The target was YkhA, a putative acyl-CoA thioester hydrolase from Bacillales, with this sequence: MSLTPKKPAESQVEMADIILPAQTNALGTIFGGEVMSYVDRIASIAASRHSGQSVVTASFDSLDFLSPIRLGEVILLRAVVTWTGRTSMEIMVTIEAENSRTGERRVTGVSFLTFVAVDHAGRPVEVPPLEPETDAEKYQFELAKDRAAHRKQRREKFVY

The starting design was a 64-residue minibinder: MSREVRRYRRKFERVYRRYRRLLRRRGLADRYSDEQVRNMAILGVFYPDKRAVENFEREVLLGR

The two are predicted to dock like this:
Amino acid sequence: MSLTPKKPAESQVEMADIILPAQTNALGTIFGGEVMSYVDRIASIAASRHSGQSVVTASFDSLDFLSPIRLGEVILLRAVVTWTGRTSMEIMVTIEAENSRTGERRVTGVSFLTFVAVDHAGRPVEVPPLEPETDAEKYQFELAKDRAAHRKQRREKFVY
Amino acid sequence: MSREVRRYRRKFERVYRRYRRLLRRRGLADRYSDEQVRNMAILGVFYPDKRAVENFEREVLLGR
């Protein structure tokens, strides 16, 4: 028997941080590269928890901002595994900003990343299959299958 | 596919179509790829805070 399936809840990760001046442009808006760094780090943790292995980022598939995050706000991130291949995992990261004075939160972005589990020699290794539990997770898995198929199709078109 | 999963699919399609219509009305249809709009719609379906749709309208379409 291969690996025991894991539920999204077993690897879900949340983090929070406050936005500091060094992370912002002159208008007080966080640099996109800083957000990408937060996203990559939290996604790698979720991927490591799911696989039980070291992981590498295979691709930063998308990062979509709805609104800027500003100096002094709290950035909140949640990472969840949405799909698995044989050695790969798709991670969805949701991004919120929180007003530190009022505690009001707004959704500011979403990102999808692909990670590959690797052994100590850097070779790809198998990951547990994802077992979506809730109806929301099952539908997210359905959407993720479409995204994964699209990624595979793009790779095949660029093989020369 | 369960009845509840089909309900999520219908909700996703409604949110996606609403976002596409809003972008079109604002003359922004060409600024967002289909993939970007689908990702925004995922937030509207799976992030239960109804304010996600309001945030999209306020931050992306009206104010920023």

Its first helix lay against a target helix, with Val5, Tyr8, Arg9 and Phe12 gathered around the target's Tyr139. Its second helix crossed the target's strands, placing Leu43 on Thr94, Val107 and Val110, while Gln36 and Asn39 hydrogen-bonded to Asp64. A loop and the third helix reached the target's Glu96, Arg106, Leu66 and Ser67. All structures and outcomes here were computed, and none was tested in the laboratory. Each mutant was built from the best design so far, the incumbent, and compared with it.

With tyrosine in place of Arg9, in the binder's first helix, the first mutant was predicted to bind more weakly. Arginine had rested against the target's Tyr139, whereas the mutant could not be placed reliably. A rigid ring may have fitted there less easily than a flexible chain.

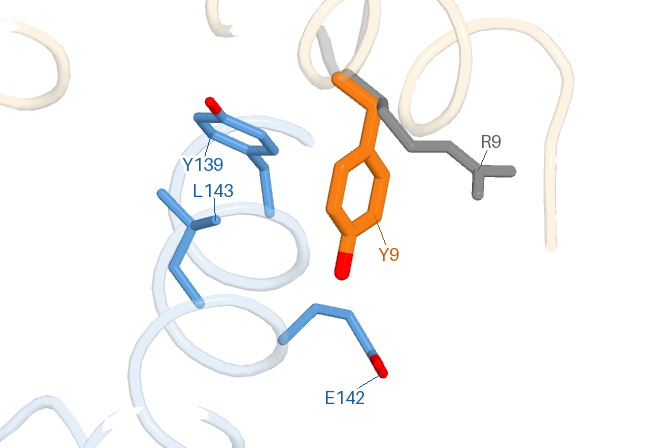
Tyrosine (orange) in place of Arg9 (gray), with the target's Tyr139, Glu142 and Leu143 in blue. In every panel, a dashed line is a polar contact in that particular model; only those that persist from model to model count as bonds in the text.

Aspartate in place of neighboring Tyr8 also weakened predicted binding. The tyrosine had covered the target's Asp135, Ala136 and Tyr139, and no dependable binding mode emerged for the mutant. Putting a negative charge so near Asp135 probably invited repulsion.

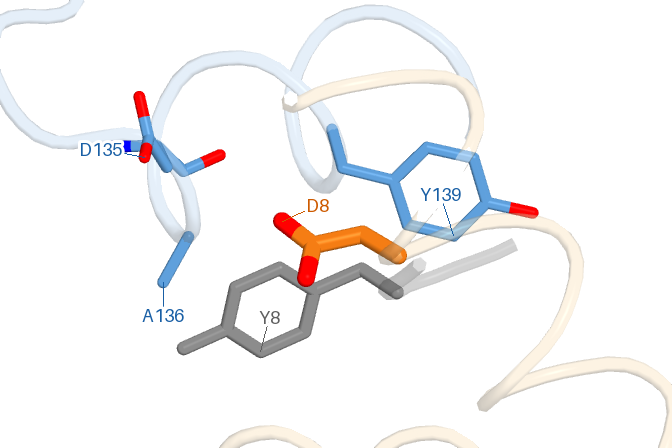
Aspartate in place of Tyr8, beside the target's Asp135, Ala136 and Tyr139.

With alanine in place of Tyr8, the design was predicted to bind far more tightly. The small, neutral side chain touched only the target's Tyr139. Elsewhere the binder's Ile42 reached Met92 and its Ala52 reached Arg105, although Asn39 lost a hydrogen bond to the target's Ser62. The binder may have settled differently, but the contacts did not clearly explain so large a gain. This mutant became the incumbent.

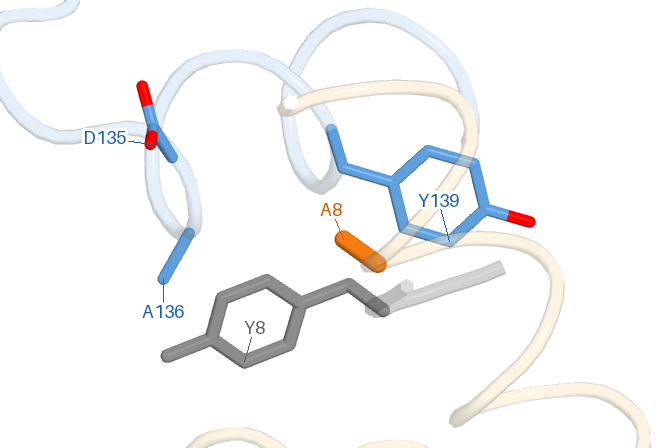
Alanine in place of Tyr8, with the target's Asp135, Ala136 and Tyr139.

The next mutant combined proline in place of Glu4 with serine in place of Asn39, and was predicted to bind more weakly. Proline removed a like charge beside the target's Asp135. Serine, in the second helix, kept the hydrogen bond to Asp64 but no longer reached Phe112, and the binder's Gln36 lost its own bond to Asp64. Either replacement could have been responsible.

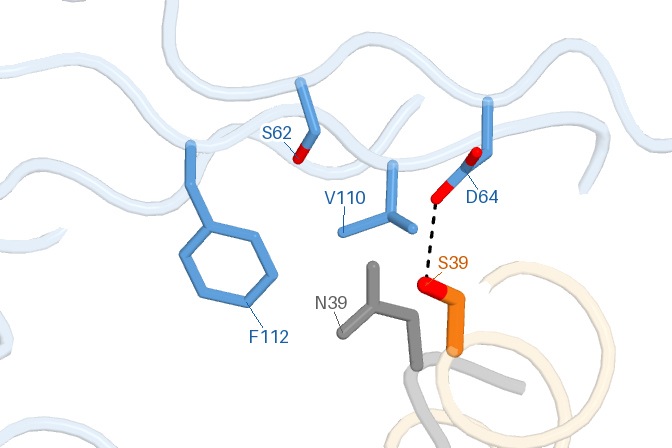
Serine in place of Asn39, near the target's Ser62, Asp64, Val110 and Phe112.

Glutamate in place of Arg9 left predicted binding about the same. It leaned on the target's Tyr139 as arginine had, suggesting that, in this design, the contact depended more on the side chain's carbon stem than on its charge. The incumbent kept Arg9.

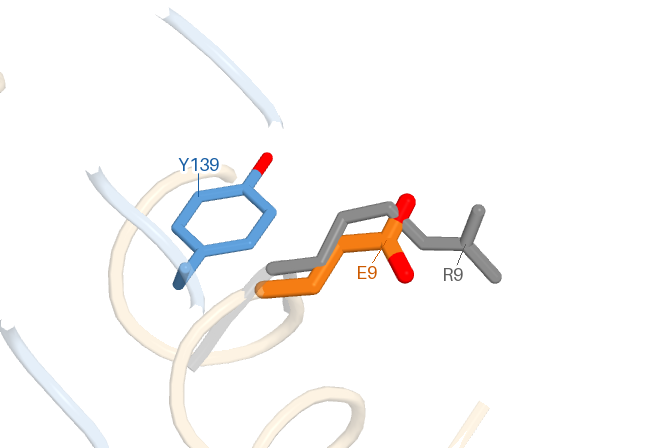
Glutamate in place of Arg9, beside the target's Tyr139.

Tryptophan in place of Arg9 gave a mutant predicted to bind far more weakly. The large ring touched the target's Leu143 as well as Tyr139, but the binder's Val5 came away from Tyr139 and its Ile42 from Met92. Added bulk seemed to have disturbed the fit, so an extra local contact was no guarantee of improvement.

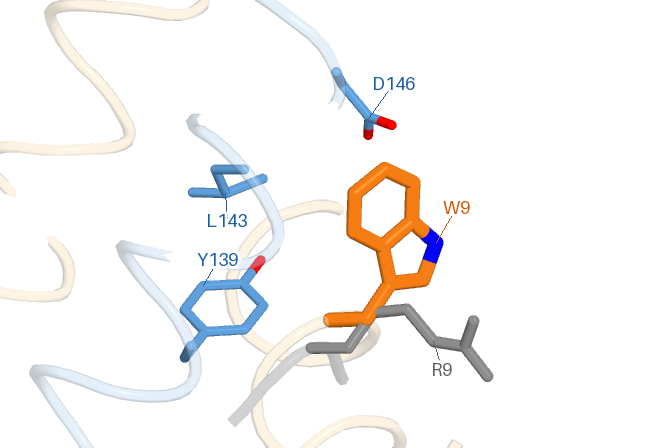
Tryptophan in place of Arg9, with the target's Tyr139, Leu143 and Asp146.

Arginine in place of both Gln36 and Asn55, in the second and third helices, was predicted to weaken binding. Each arginine exchanged a hydrogen bond for a salt bridge, Arg36 with the target's Asp64 and Arg55 with its Glu104, while the binder's Ile42 lost touch with Met92. Exposed salt bridges compete with water and restrain flexible side chains, so they may have offered little, though the two replacements could not be judged separately.

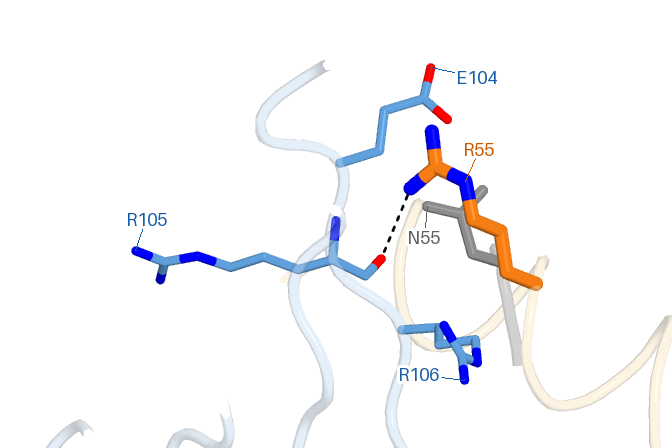
Arginine in place of Asn55, near the target's Glu104, Arg105 and Arg106.

A mutant with methionine in place of Phe56, in the third helix, was predicted to bind more tightly. Both side chains lay against the target's Leu66 and Val107, but flexible methionine may have followed this hydrophobic surface better than a flat ring. The binder's Leu43 also traded contact with Val107 for Met92, and its Arg51 formed a salt bridge with Glu104. Met56 joined Ala8 in the incumbent.

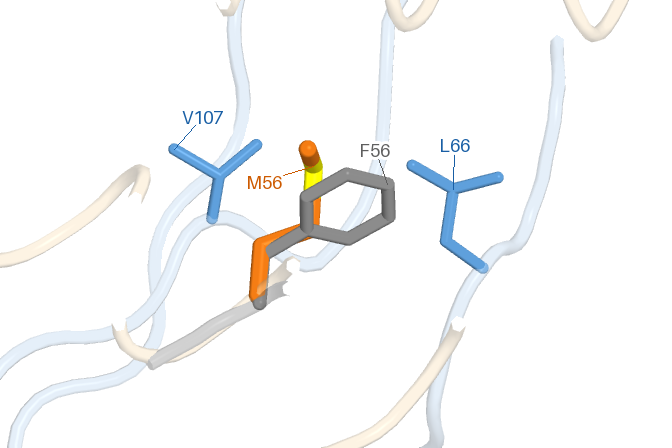
Methionine in place of Phe56, with the target's Leu66 and Val107.

Aspartate in place of Glu35, in the second helix, made no real difference to predicted binding. Glutamate had only grazed the target's Ser62, and the shorter acid had no lasting contact, so there was apparently little to lose. Glu35 stayed.

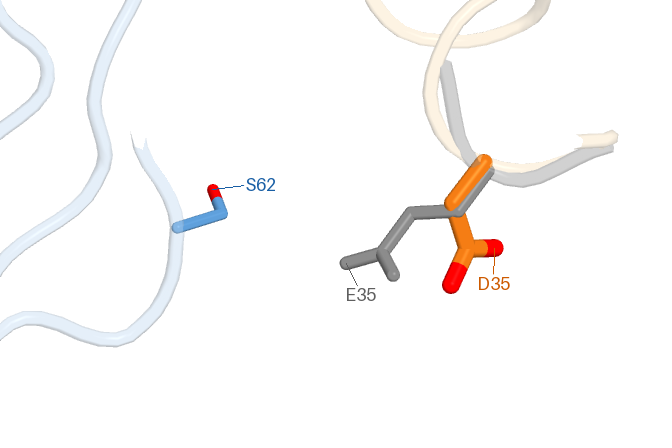
Aspartate in place of Glu35, near the target's Ser62.

With alanine in place of Val60, in the third helix, predicted binding became far weaker. Valine had sat against the target's Leu66, and the mutant had no convincing position on the target. Its lone methyl group was probably too small to cover that leucine.

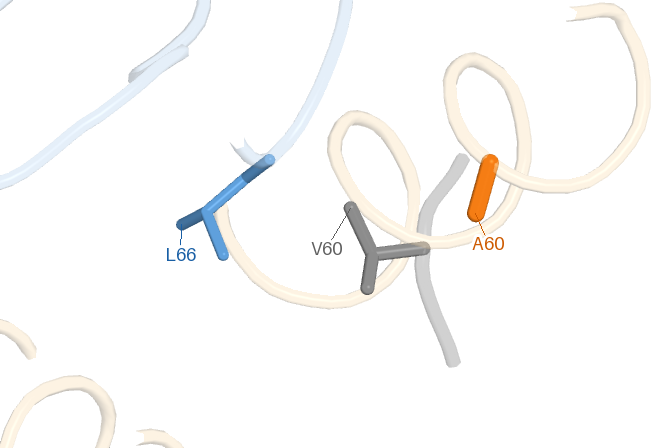
Alanine in place of Val60 beside the target's Leu66, with the mutant laid onto the earlier design's pose.

Alanine in place of Ile42, together with phenylalanine in place of Met56, produced a mutant predicted to bind far more weakly. Isoleucine, in the second helix, had contacted the target's Met92 and Leu143, whereas alanine merely brushed Gln140 and Leu143. Phenylalanine still met Leu66 and Val107, but restoring it undid an earlier gain. The loss of hydrophobic bulk at position 42 plausibly added to the cost, though it was not tested alone.

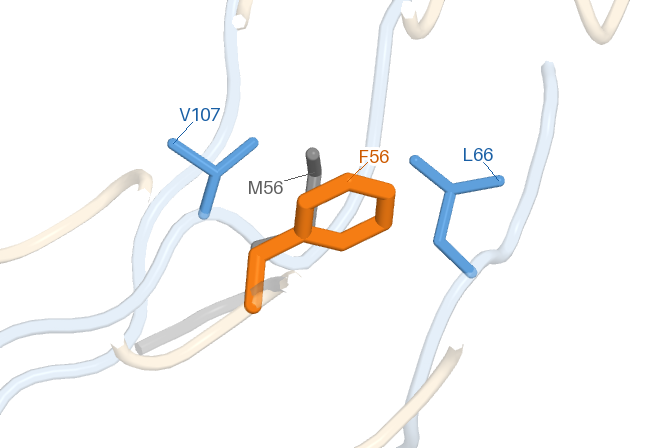
Phenylalanine in place of Met56, with the target's Leu66 and Val107.

Valine in place of Tyr47, in the loop after the second helix, was predicted to tighten binding. Tyrosine had spanned the target's Thr94, Glu96 and Val107 and hydrogen-bonded to Glu96, while valine touched just Thr94. The binder's Leu43 regained Val107, its Phe46 reached Gln140 and its Asp49 formed a salt bridge with Arg105, although contacts with Met92 and the bond from Gln36 to Asp64 were lost. The smaller residue may have let its neighbors settle more favorably. Val47 was carried forward.

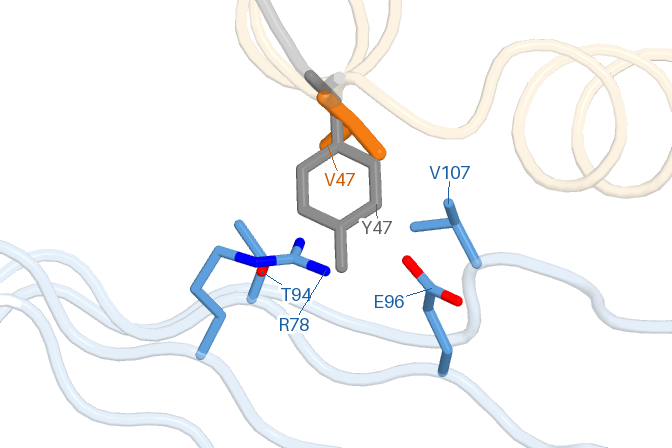
Valine in place of Tyr47, with the target's Arg78, Thr94, Glu96 and Val107.

Glutamate in place of Arg9 was tried again, now alongside Ala8, Val47 and Met56, and the mutant was predicted to bind far more weakly. Arginine had still been touching the target's Tyr139, but with glutamate the binder's placement became uncertain. The contacts did not explain why a once neutral replacement had become costly, and its effect evidently depended on the rest of the design.

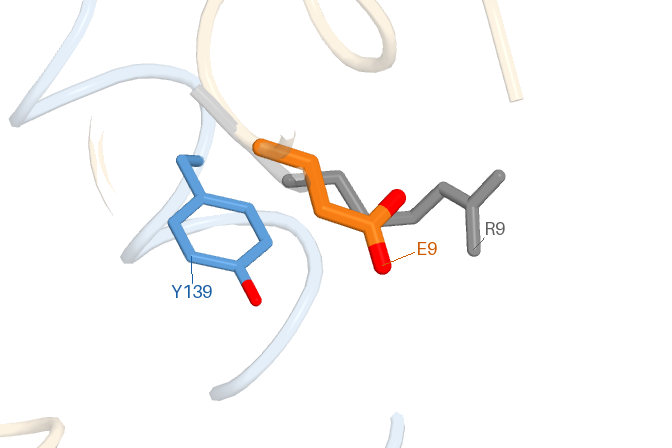
Glutamate in place of Arg9, near the target's Tyr139.

Predicted binding was also far weaker with glutamate in place of the loop residue Asp49. Aspartate had paired with the target's Arg105 while lying near the like-charged Glu96, and the mutant yielded no trustworthy pose. One extra carbon may have upset that balance of attraction and repulsion, or changed the loop's shape.

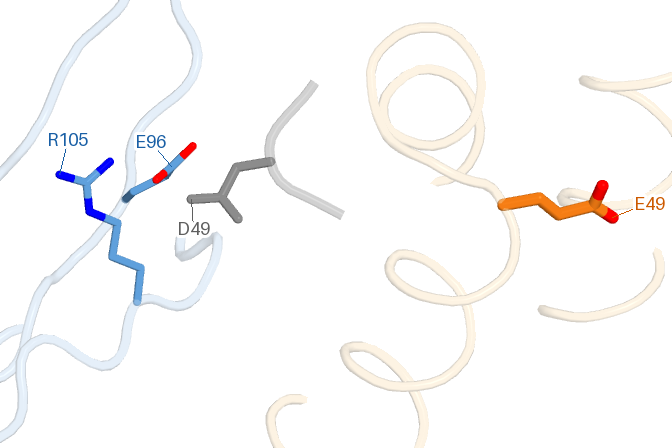
Glutamate in place of Asp49 near the target's Glu96 and Arg105, with the mutant laid onto the earlier design's pose.

A mutant carrying tyrosine in place of Glu35 and glutamine in place of Glu59 was predicted to bind more weakly. Tyr35 gained packing and a hydrogen bond with the target's Ser62. In the third helix, Glu59 had hydrogen-bonded to Ser67 and formed a salt bridge with Arg106, both of which neutral glutamine hardly reached. Losing the charge was a plausible cause, but a cost from Tyr35 could not be excluded.

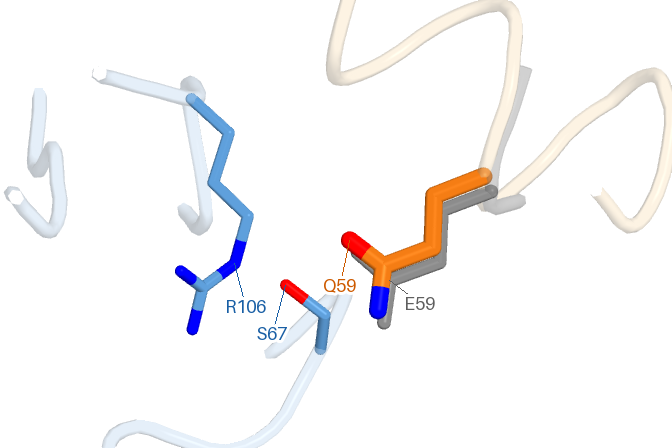
Glutamine in place of Glu59, with the target's Ser67 and Arg106.

With tyrosine in place of Glu59 as the sole replacement, the design was predicted to bind far more weakly. Glutamate had engaged the target's Ser67 and Arg106, and no reliable complex was found without it. This supported the inference that the position favored an acid able to serve both partners.

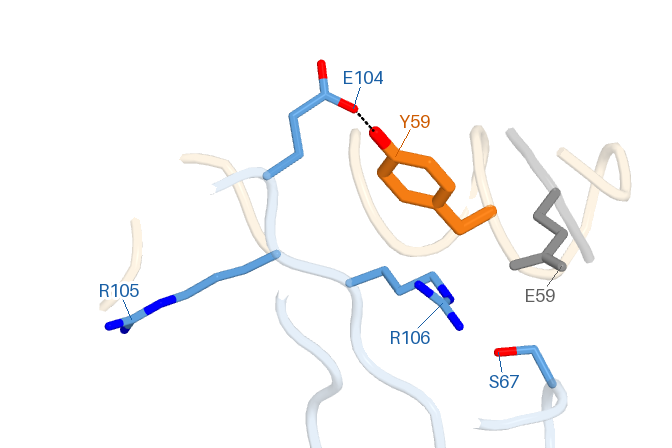
Tyrosine in place of Glu59, near the target's Ser67, Glu104, Arg105 and Arg106.

Tyrosine in place of Ala8, paired with glutamate in place of Arg9, gave a mutant predicted to bind more tightly. Tyr8 again covered the target's Asp135, Ala136 and Tyr139, and Glu9 rested on Tyr139. The binder's Phe12 gained contact with Leu143 and its Gln36 recovered the bond to Asp64, while Asp49 lost its salt bridge to Arg105. Since Glu9 alone had done so poorly in the same incumbent, the tyrosine's broader contact may have steadied the first helix. Tyr8 was not tested alone in this background, so whether Glu9 helped remained open. Both were kept.

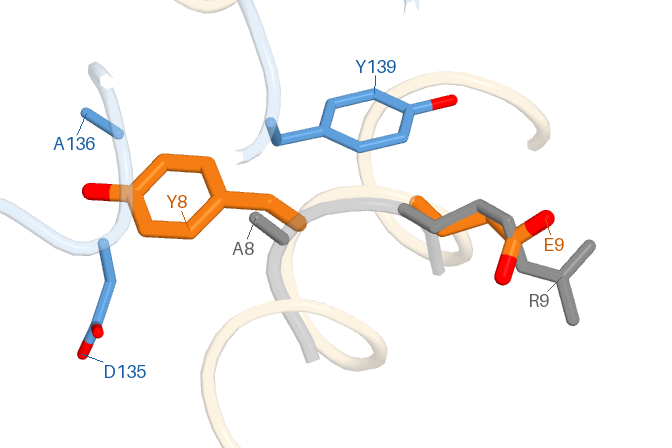
Tyrosine in place of Ala8 and glutamate in place of Arg9, with the target's Asp135, Ala136 and Tyr139.

That mutant was the best design overall. It differed from the start by Glu9, Val47 and Met56, had a confidently modelled interface, and was predicted to bind far more tightly than the starting design.

Its sequence was: MSREVRRYERKFERVYRRYRRLLRRRGLADRYSDEQVRNMAILGVFVPDKRAVENMEREVLLGR

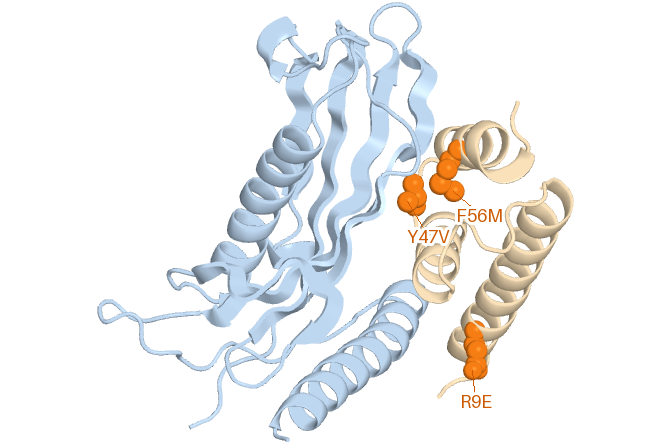
The final complex, with the target in pale blue, the binder in pale orange and the side chains that differ from the start as orange spheres.

The predictions favored a hydrophobic interface made of well-fitting side chains. The binder's Val5, Tyr8, Phe12 and Phe46 surrounded the target's Tyr139, Ile42 met Leu143, and Leu43 lay across the strands. Compact valine was preferred to tyrosine at position 47, beside the target's Thr94, and flexible methionine to phenylalanine at 56, over Leu66 and Val107. Position 60 needed more than alanine against Leu66.

Around this core, the predictions favored keeping the binder's Glu59 opposite Arg106 and the short Asp49 in the loop. Neutral amides at 36, 39 and 55 supplied hydrogen bonds to the target's Asp64 and Glu104, though they were only ever changed in paired replacements. The choices to avoid were aspartate at position 8, aromatic rings at 9 or 59, and arginines at 36 and 55 together. Positions 8 and 9 were best chosen as a pair, since in the later designs glutamate at 9 was favored with tyrosine beside it and strongly disfavored with alanine.